# Reshaping a nanobody against a Chloroflexota CoA-binding domain protein

The starting design is a nanobody set against a CoA-binding domain-containing protein from Chloroflexota. All structures and binding effects here are model predictions, and none is an experimental finding.

Target sequence: MSKIKELVETPHTFAVVGVSQDKSKYGYELFEVLTKHGHTVMPVNPKYNNIEDCACYPSLAALPKVPDAVISAISPAAAEQLAETCADLHMPVLWMPPGTDSAEAIEVCKQKNLHAIYDICPVFVLKLPRERWTELP

Starting nanobody: QVQLQESGGGLVEAGGSLRLSCLGSGLISNFAIIGWFRQAPGKEREFVASIVSRTGRINYADSVKGRFTISRDNAKNTVYLQMSSLKPEDTAVYYCAGLDKDLSLVWGQGTQVTVSS

Folding the sequences together gives this model.
């Protein structure tokens, strides 16, 4: 069973690192698309107290509960530290869409046994019809 | 901000072929991922195909596998969608989209593809 299929098929909780209030940004699109598809999003960005009506947290350590997955909407330059933080906090999954991943971060995930997704963009996935989600790699 | 512009749409008979092009006002190679989506009347916009710039990984929706091919020509600053064995259910407005390195999601304006039976 694909981890991607598992995460998108039924309601799950995601922490999204790098959500902004700028609707043209990827982090906002992730927040909106995940919410529209029935998932719970915990936005993480120290710059904001809220994203629309949703509380925004300053860090992963400040989250009120462990999410089913952490999704990165931050630059690859920060990816290695994000992976280290996720491993230290015992996060079950780190999803680094193309444009947010790095070889160093992927290696941290391997060494720390943190499940990594890095070759698939969740926005691109979630715009598939639901009947097509069984076709996810 | 780089803009994307699709071209190559039109009317074609079932079983026919078309090639769509997506041209950027700036370098397409600066997108981390670029792809094609489509929207039929009254339906949600759906994924068709994508290519990851750094690794070259290509993904297709199952409905188009074996019939459509995505490709990129960096020298021409263009991403293509070669469509073959077209069916009436492929009728839609086709959009090019990309995620730039500043993590902005950029959409083209769309090109109409109509497949007649």
């Amino acid at each position: 069973m694909s981890k991607i299929k598992e995460l998108v098929e039924t309601p799950h909780t995601f922490a999204v690192v790098g959500v902004s209030q700028d609707k043209s940004k990827y982090g906002y699109e992730l927040f909106e698309v995940l919410t529209k598809h029935g998932h719970t999003v915990m936005p993480v960005n120290p710059k904001y107290n809220n994203i629309e009506d949703c509380a925004c947290y300053p860090s992963l350590a400040a989250l009120p509960k462990v999410p089913d997955a952490v999704i990165s909407a931050i630059s690859p330059a920060a990816a290695e530290q994000l992976a280290e933080t996720c491993a230290d906090l015992h996060m079950p999954v780190l999803w680094m869409p193309p444009g947010t991943d790095s070889a160093e971060a992927i290696e941290v995930c391997k060494q720390k046994n943190l499940h990594a997704i890095y070759d698939i963009c969740p926005v691109f996935v979630l715009k598939l019809p639901r009947e097509r989600w069984t076709e996810l790699p | 901000q780089v803009q994307l512009q699709e071209s190559g749409g039109g009317l074609v008979e079932a079983g026919g072929s078309l090639r769509l092009s997506c041209l950027g006002s700036g370098l397409i190679s600066n997108f981390a991922i670029i792809g094609w989506f489509r929207q039929a009347p009254g339906k949600e916009r759906e994924f068709v195909a994508s290519i990851v710039s750094r690794t070259g990984r290509i993904n297709y929706a199952d409905s188009v596998k074996g019939r459509f091919t995505i490709s990129r020509d960096n020298a021409k600053n263009t991403v293509y969608l070669q469509m073959s064995s077209l069916k009436p259910e492929d009728t839609a407005v086709y959009y090019c989209a990309g995620l730039d390195k500043d993590l902005s999601l950029v959409w083209g304006q769309g090109t109409q593809v109509t497949v007649s039976s």

Numbering runs sequentially along each chain, without an antibody scheme. The binder's I33, F37, F47 and S50 gather around target F124, while its A32, I33 and V52 rest on target P98. In CDR2, R54 forms a salt bridge with target D101, and R57 lies against target D119. CDR3 runs along target S24, K25 and Y26, held partly by backbone hydrogen bonds.

Each design is built on and compared with the incumbent, the best design so far.

## S50F and R57Y

Is binding to the target preserved with S50F and R57Y? No, it is predicted to be reduced. In the incumbent, S50 touches target F124 and R57 touches target D119, but the new design cannot be placed reliably. Added bulk or the loss of a positive charge beside an aspartate could be responsible.

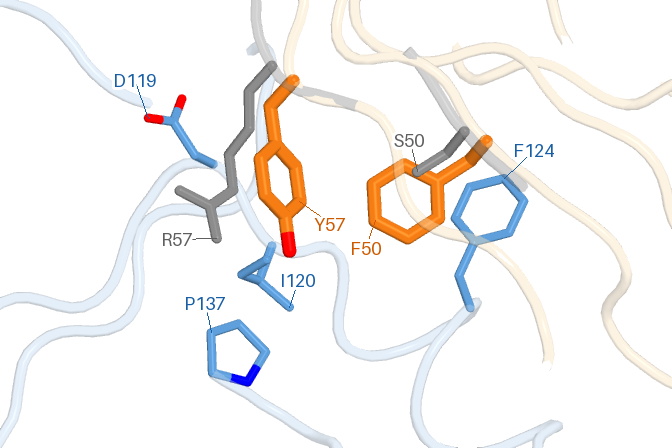
R57Y and S50F near target D119, I120, F124 and P137, with old side chains in gray, new ones in orange and target residues in blue. Throughout, dashed lines are the polar contacts of just the one model drawn; the text goes by what most predictions agree on, which may be fewer bonds.

## S50E

What's the binding verdict on S50E? Unfavorable: weaker predicted binding. A small, neutral side chain beside target F124 becomes longer and charged, and the model finds no convincing arrangement. A carboxylate may be costly to bury in these surroundings.

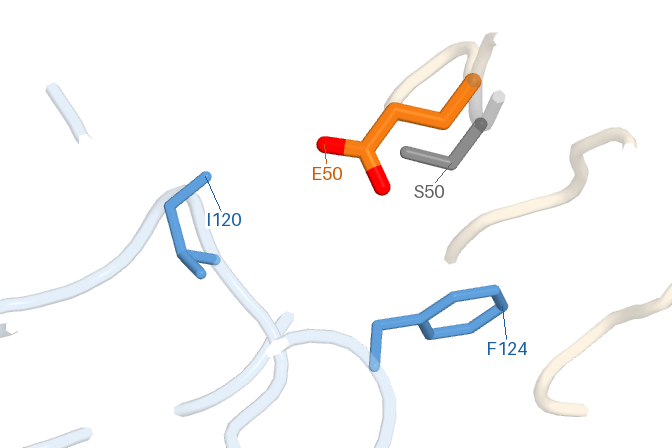
S50E beside target I120 and F124.

## L105G

Does L105G leave the binder's affinity intact? No, predicted affinity drops. L105 leans on target E29 and shares a backbone hydrogen bond with target S24. With glycine, the binding mode becomes uncertain, perhaps because it removes the side-chain packing and loosens CDR3.

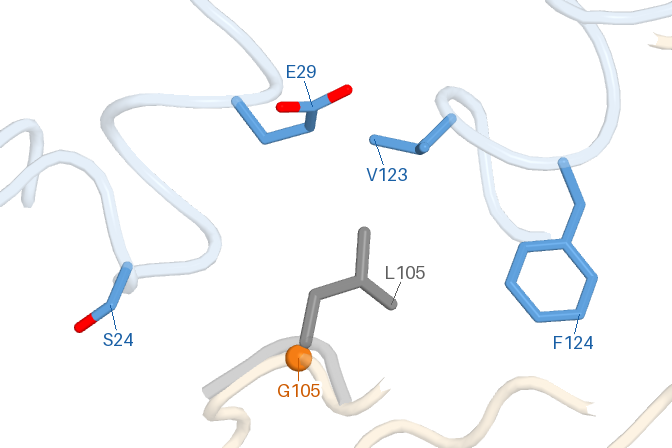
L105G, laid onto the earlier design's pose, near target S24, E29, V123 and F124.

## S50A and V52N

Is the design with S50A and V52N an improvement over the incumbent? No, it's a predicted step backward. Position 50 loses its hydroxyl beside target F124, and a polar amide replaces the valine resting on target P98. No dependable complex emerges, and the two effects cannot be separated.

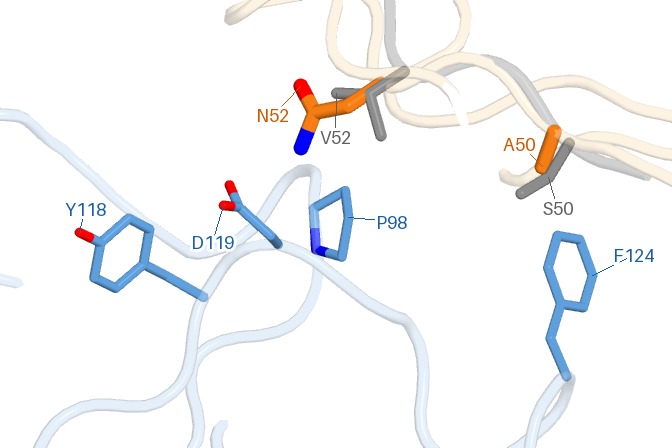
V52N and S50A with target P98, Y118, D119 and F124.

## N30D and L99V

Is binding preserved with N30D and L99V? Preserved and improved, in the prediction. Position 30 has no steady target contact before or after, and the shorter V99 rests on target Y26 as leucine does. Elsewhere, binder T55 gains contact with target D119, while binder S104 loses its hydrogen bond to target K25. These contacts do not clearly assign the gain to either substitution. Both enter the incumbent.

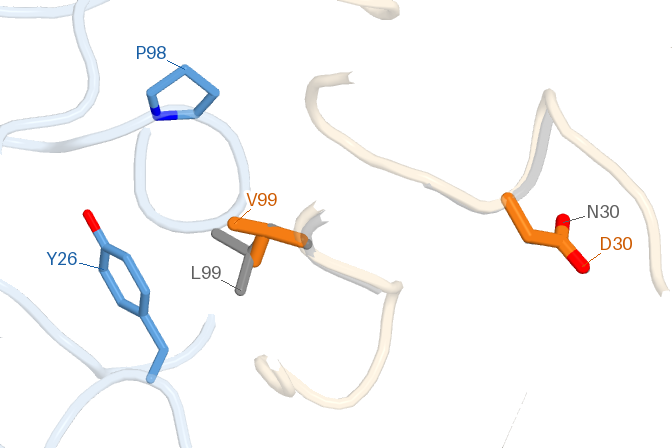
L99V and N30D, with target Y26 and P98.

## S50I

What's the verdict on S50I? Unfavorable: binding is computed to weaken. Although isoleucine is more hydrophobic, it fails to keep serine's contact with target F124. Binder F37 also loses target K127, while binder L105 picks up target Y26. The branched side chain may disturb the local fit, so the incumbent keeps serine.

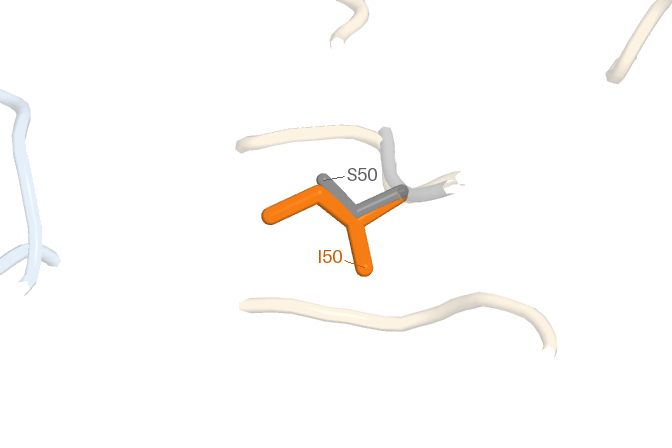
S50I, with the old binder laid onto the new pose and no target residue close enough to draw.

## V52T

Does V52T leave affinity intact? Yes, predicted affinity is about the same. Threonine has nearly valine's shape, with a hydroxyl replacing a methyl, and it keeps the contact with target P98. With no clear gain, valine stays.

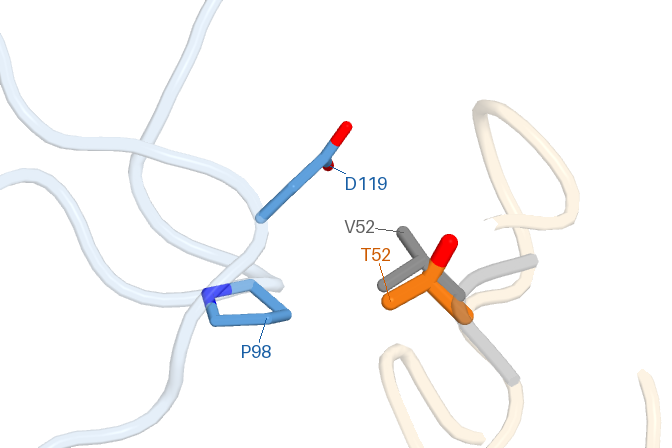
V52T beside target P98 and D119.

## V52I and G98Y

Is the design with V52I and G98Y an improvement over the incumbent? No, it's a large predicted step backward. V52 sits against target P98, while binder G98 has no steady target contact. With both enlarged, the model cannot settle on a complex. A tyrosine at the base of CDR3 might distort the loop, but the isoleucine could also contribute.

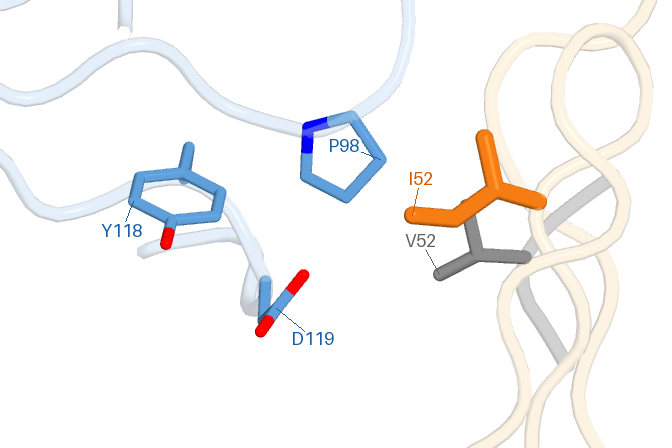
V52I near target P98, Y118 and D119.

## S104Y

Is binding preserved in the S104Y design? Yes, and it is predicted to improve. Serine only grazes target S24, K25 and Y26, whereas tyrosine lies firmly against S24 and K25. Its broad ring probably covers this loop better, including the hydrocarbon part of the lysine. Y104 joins the incumbent.

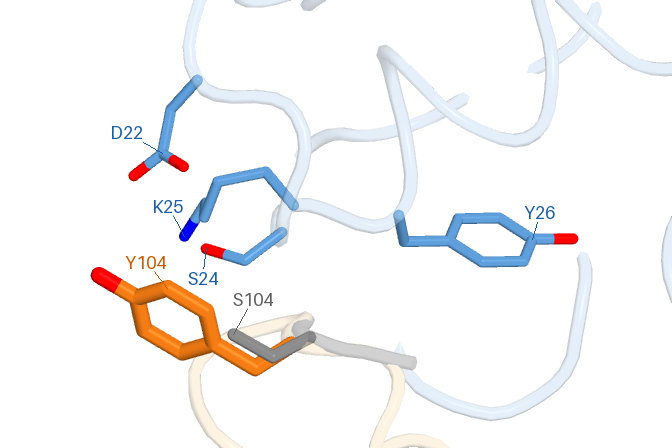
S104Y with target D22, S24, K25 and Y26.

## I33V and V99L

What's the verdict on I33V with V99L? Unfavorable: weaker modelled binding. I33 spans target P98 and F124, but valine holds neither, while position 99 still meets target Y26. The binder shifts, its A32 leaving P98 and its F37 and S50 leaving F124. New contacts, including a salt bridge from binder D62 to target R132, do not compensate. The shortened residue 33 is a plausible cause, though it is not tested alone.

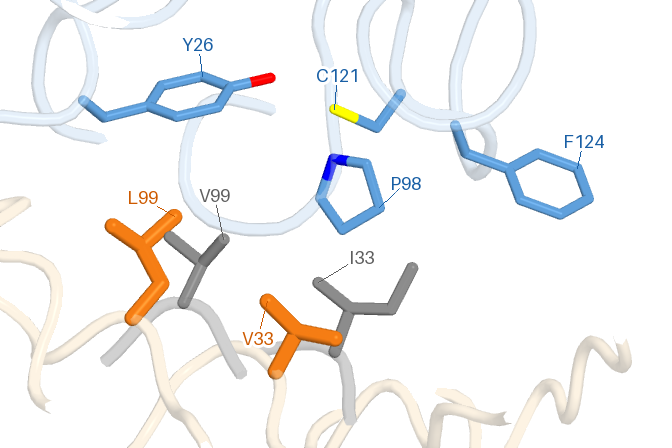
I33V and V99L with target Y26, P98, C121 and F124.

## S50E and L105F

Do S50E and L105F leave affinity intact? Predicted affinity actually increases. F105 keeps the backbone hydrogen bond to target S24 and the contact with E29, and also reaches Y26, V123 and F124. E50 touches target F124 as serine does. Binder R57 gains a hydrogen bond to the backbone of target D119, and binder F47 and L103 gain target K127 and Y26, respectively.

Since S50E alone fares worse in an earlier background, the ring's wider reach is the likelier source of the gain, but L105F is never isolated. Both substitutions are carried forward.

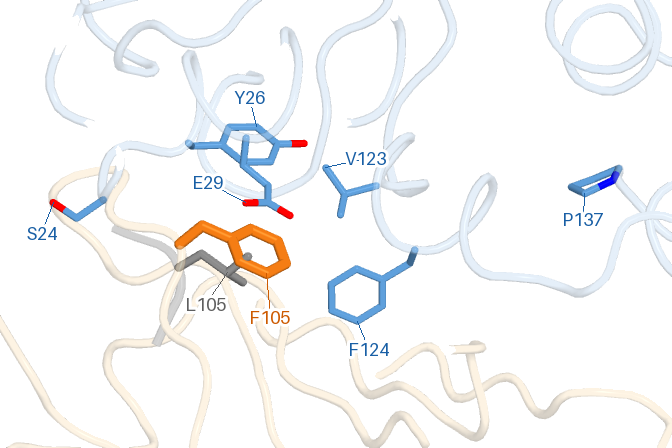
L105F among target S24, Y26, E29, V123, F124 and P137.

## D30S

Is the D30S design an improvement over the incumbent? No, the prediction is a step backward. Neither side chain steadily touches the target, so contacts do not explain the loss. Aspartate may act through CDR1 shape or overall charge, and it stays.

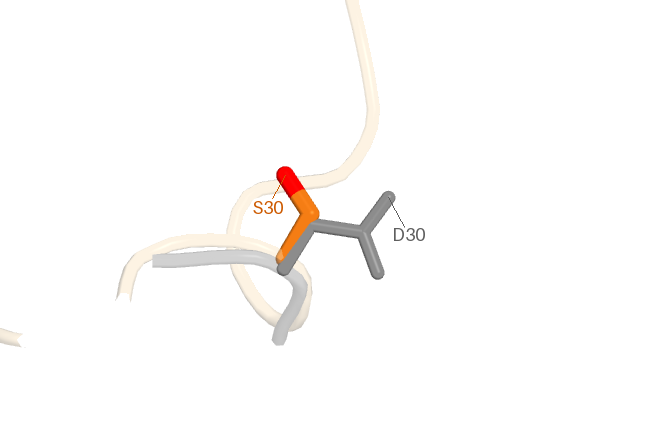
D30S, with no target residue close enough to draw.

## G35N

Is binding preserved in the G35N design? No, it is predicted to be greatly reduced. G35 just brushes target F124, and with asparagine there is no trustworthy placement of the binder. Glycine probably leaves room for the target's ring that an added side chain would crowd.

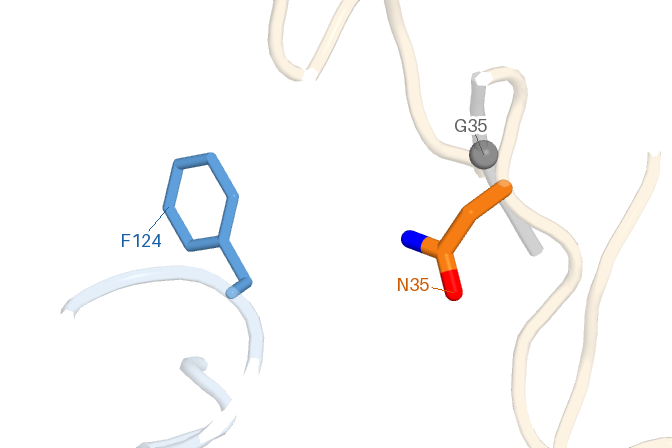
G35N beside target F124.

## I33F and Y104I

What's the verdict on I33F with Y104I? Strongly unfavorable: much weaker predicted binding. The design replaces both the isoleucine touching target P98 and F124 and the tyrosine covering target S24 and K25, and its position on the target becomes unclear. Crowding at 33, lost ring packing at 104, or both could account for this.

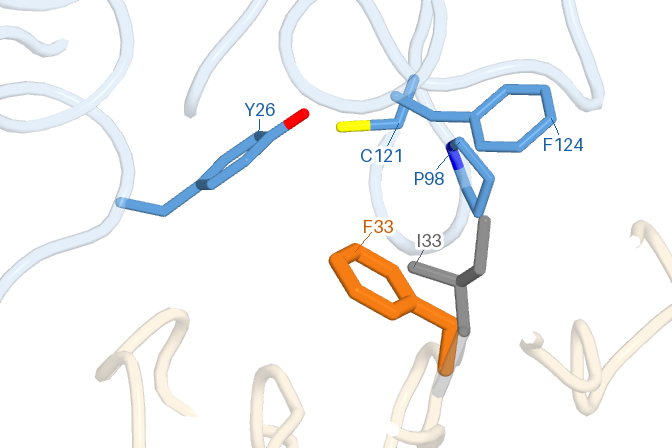
I33F near target Y26, P98, C121 and F124.

## V52T in the current incumbent

Does V52T leave affinity intact in this background? Predicted affinity actually increases. Valine rests on target P98, but threonine now lies against target D119, a polar neighbor that may suit its hydroxyl. The same substitution is neutral before S104Y, S50E and L105F arrive, so its value appears to depend on context. T52 is kept.

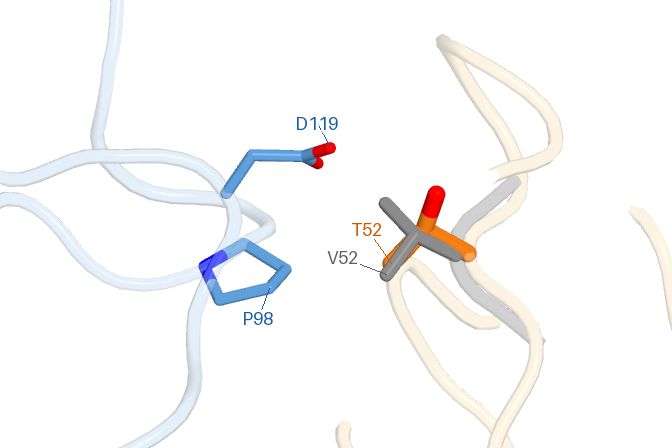
V52T with target P98 and D119.

## What this target wants from a binder

The best design carries N30D, S50E, V52T, L99V, S104Y and L105F. It has a confidently modelled interface and is predicted to bind far better than the starting nanobody.

Its sequence: QVQLQESGGGLVEAGGSLRLSCLGSGLISDFAIIGWFRQAPGKEREFVAEITSRTGRINYADSVKGRFTISRDNAKNTVYLQMSSLKPEDTAVYYCAGVDKDLYFVWGQGTQVTVSS

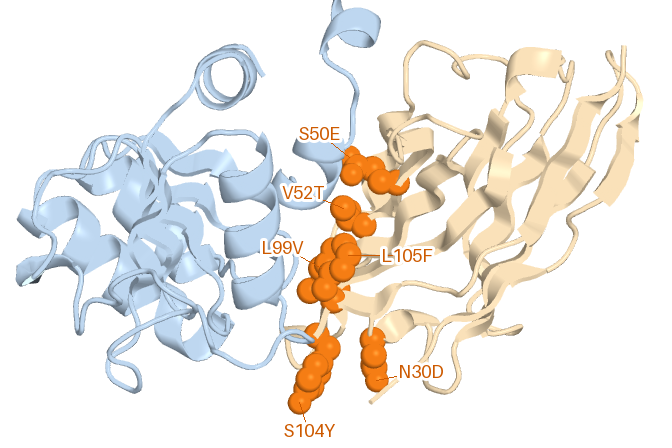
The whole final complex, with the target in pale blue, the binder in pale orange and side chains that differ from the start as orange spheres.

The predictions favor a close hydrophobic fit around target F124, supplied by binder I33, F37, F47 and F105, with G35 apparently leaving room. Binder A32 and I33 cover target P98. Along target S24 to Y26, the favored CDR3 keeps its backbone hydrogen bonds and offers V99, L103 and aromatic rings at 104 and 105.

The target's acidic residues pair with polar and positive CDR2 side chains: R54 with D101, and T52, T55 and R57 with D119. Binder D30 is preferred to serine despite making no steady contact.

The predictions argue against asparagine at 35, glycine at 105 and isoleucine at 50. Glutamate at 50 is favored only in a design that also carries F105. Resizing I33 or placing tyrosine at binder position 98 also looks risky, though the evidence comes only from paired substitutions.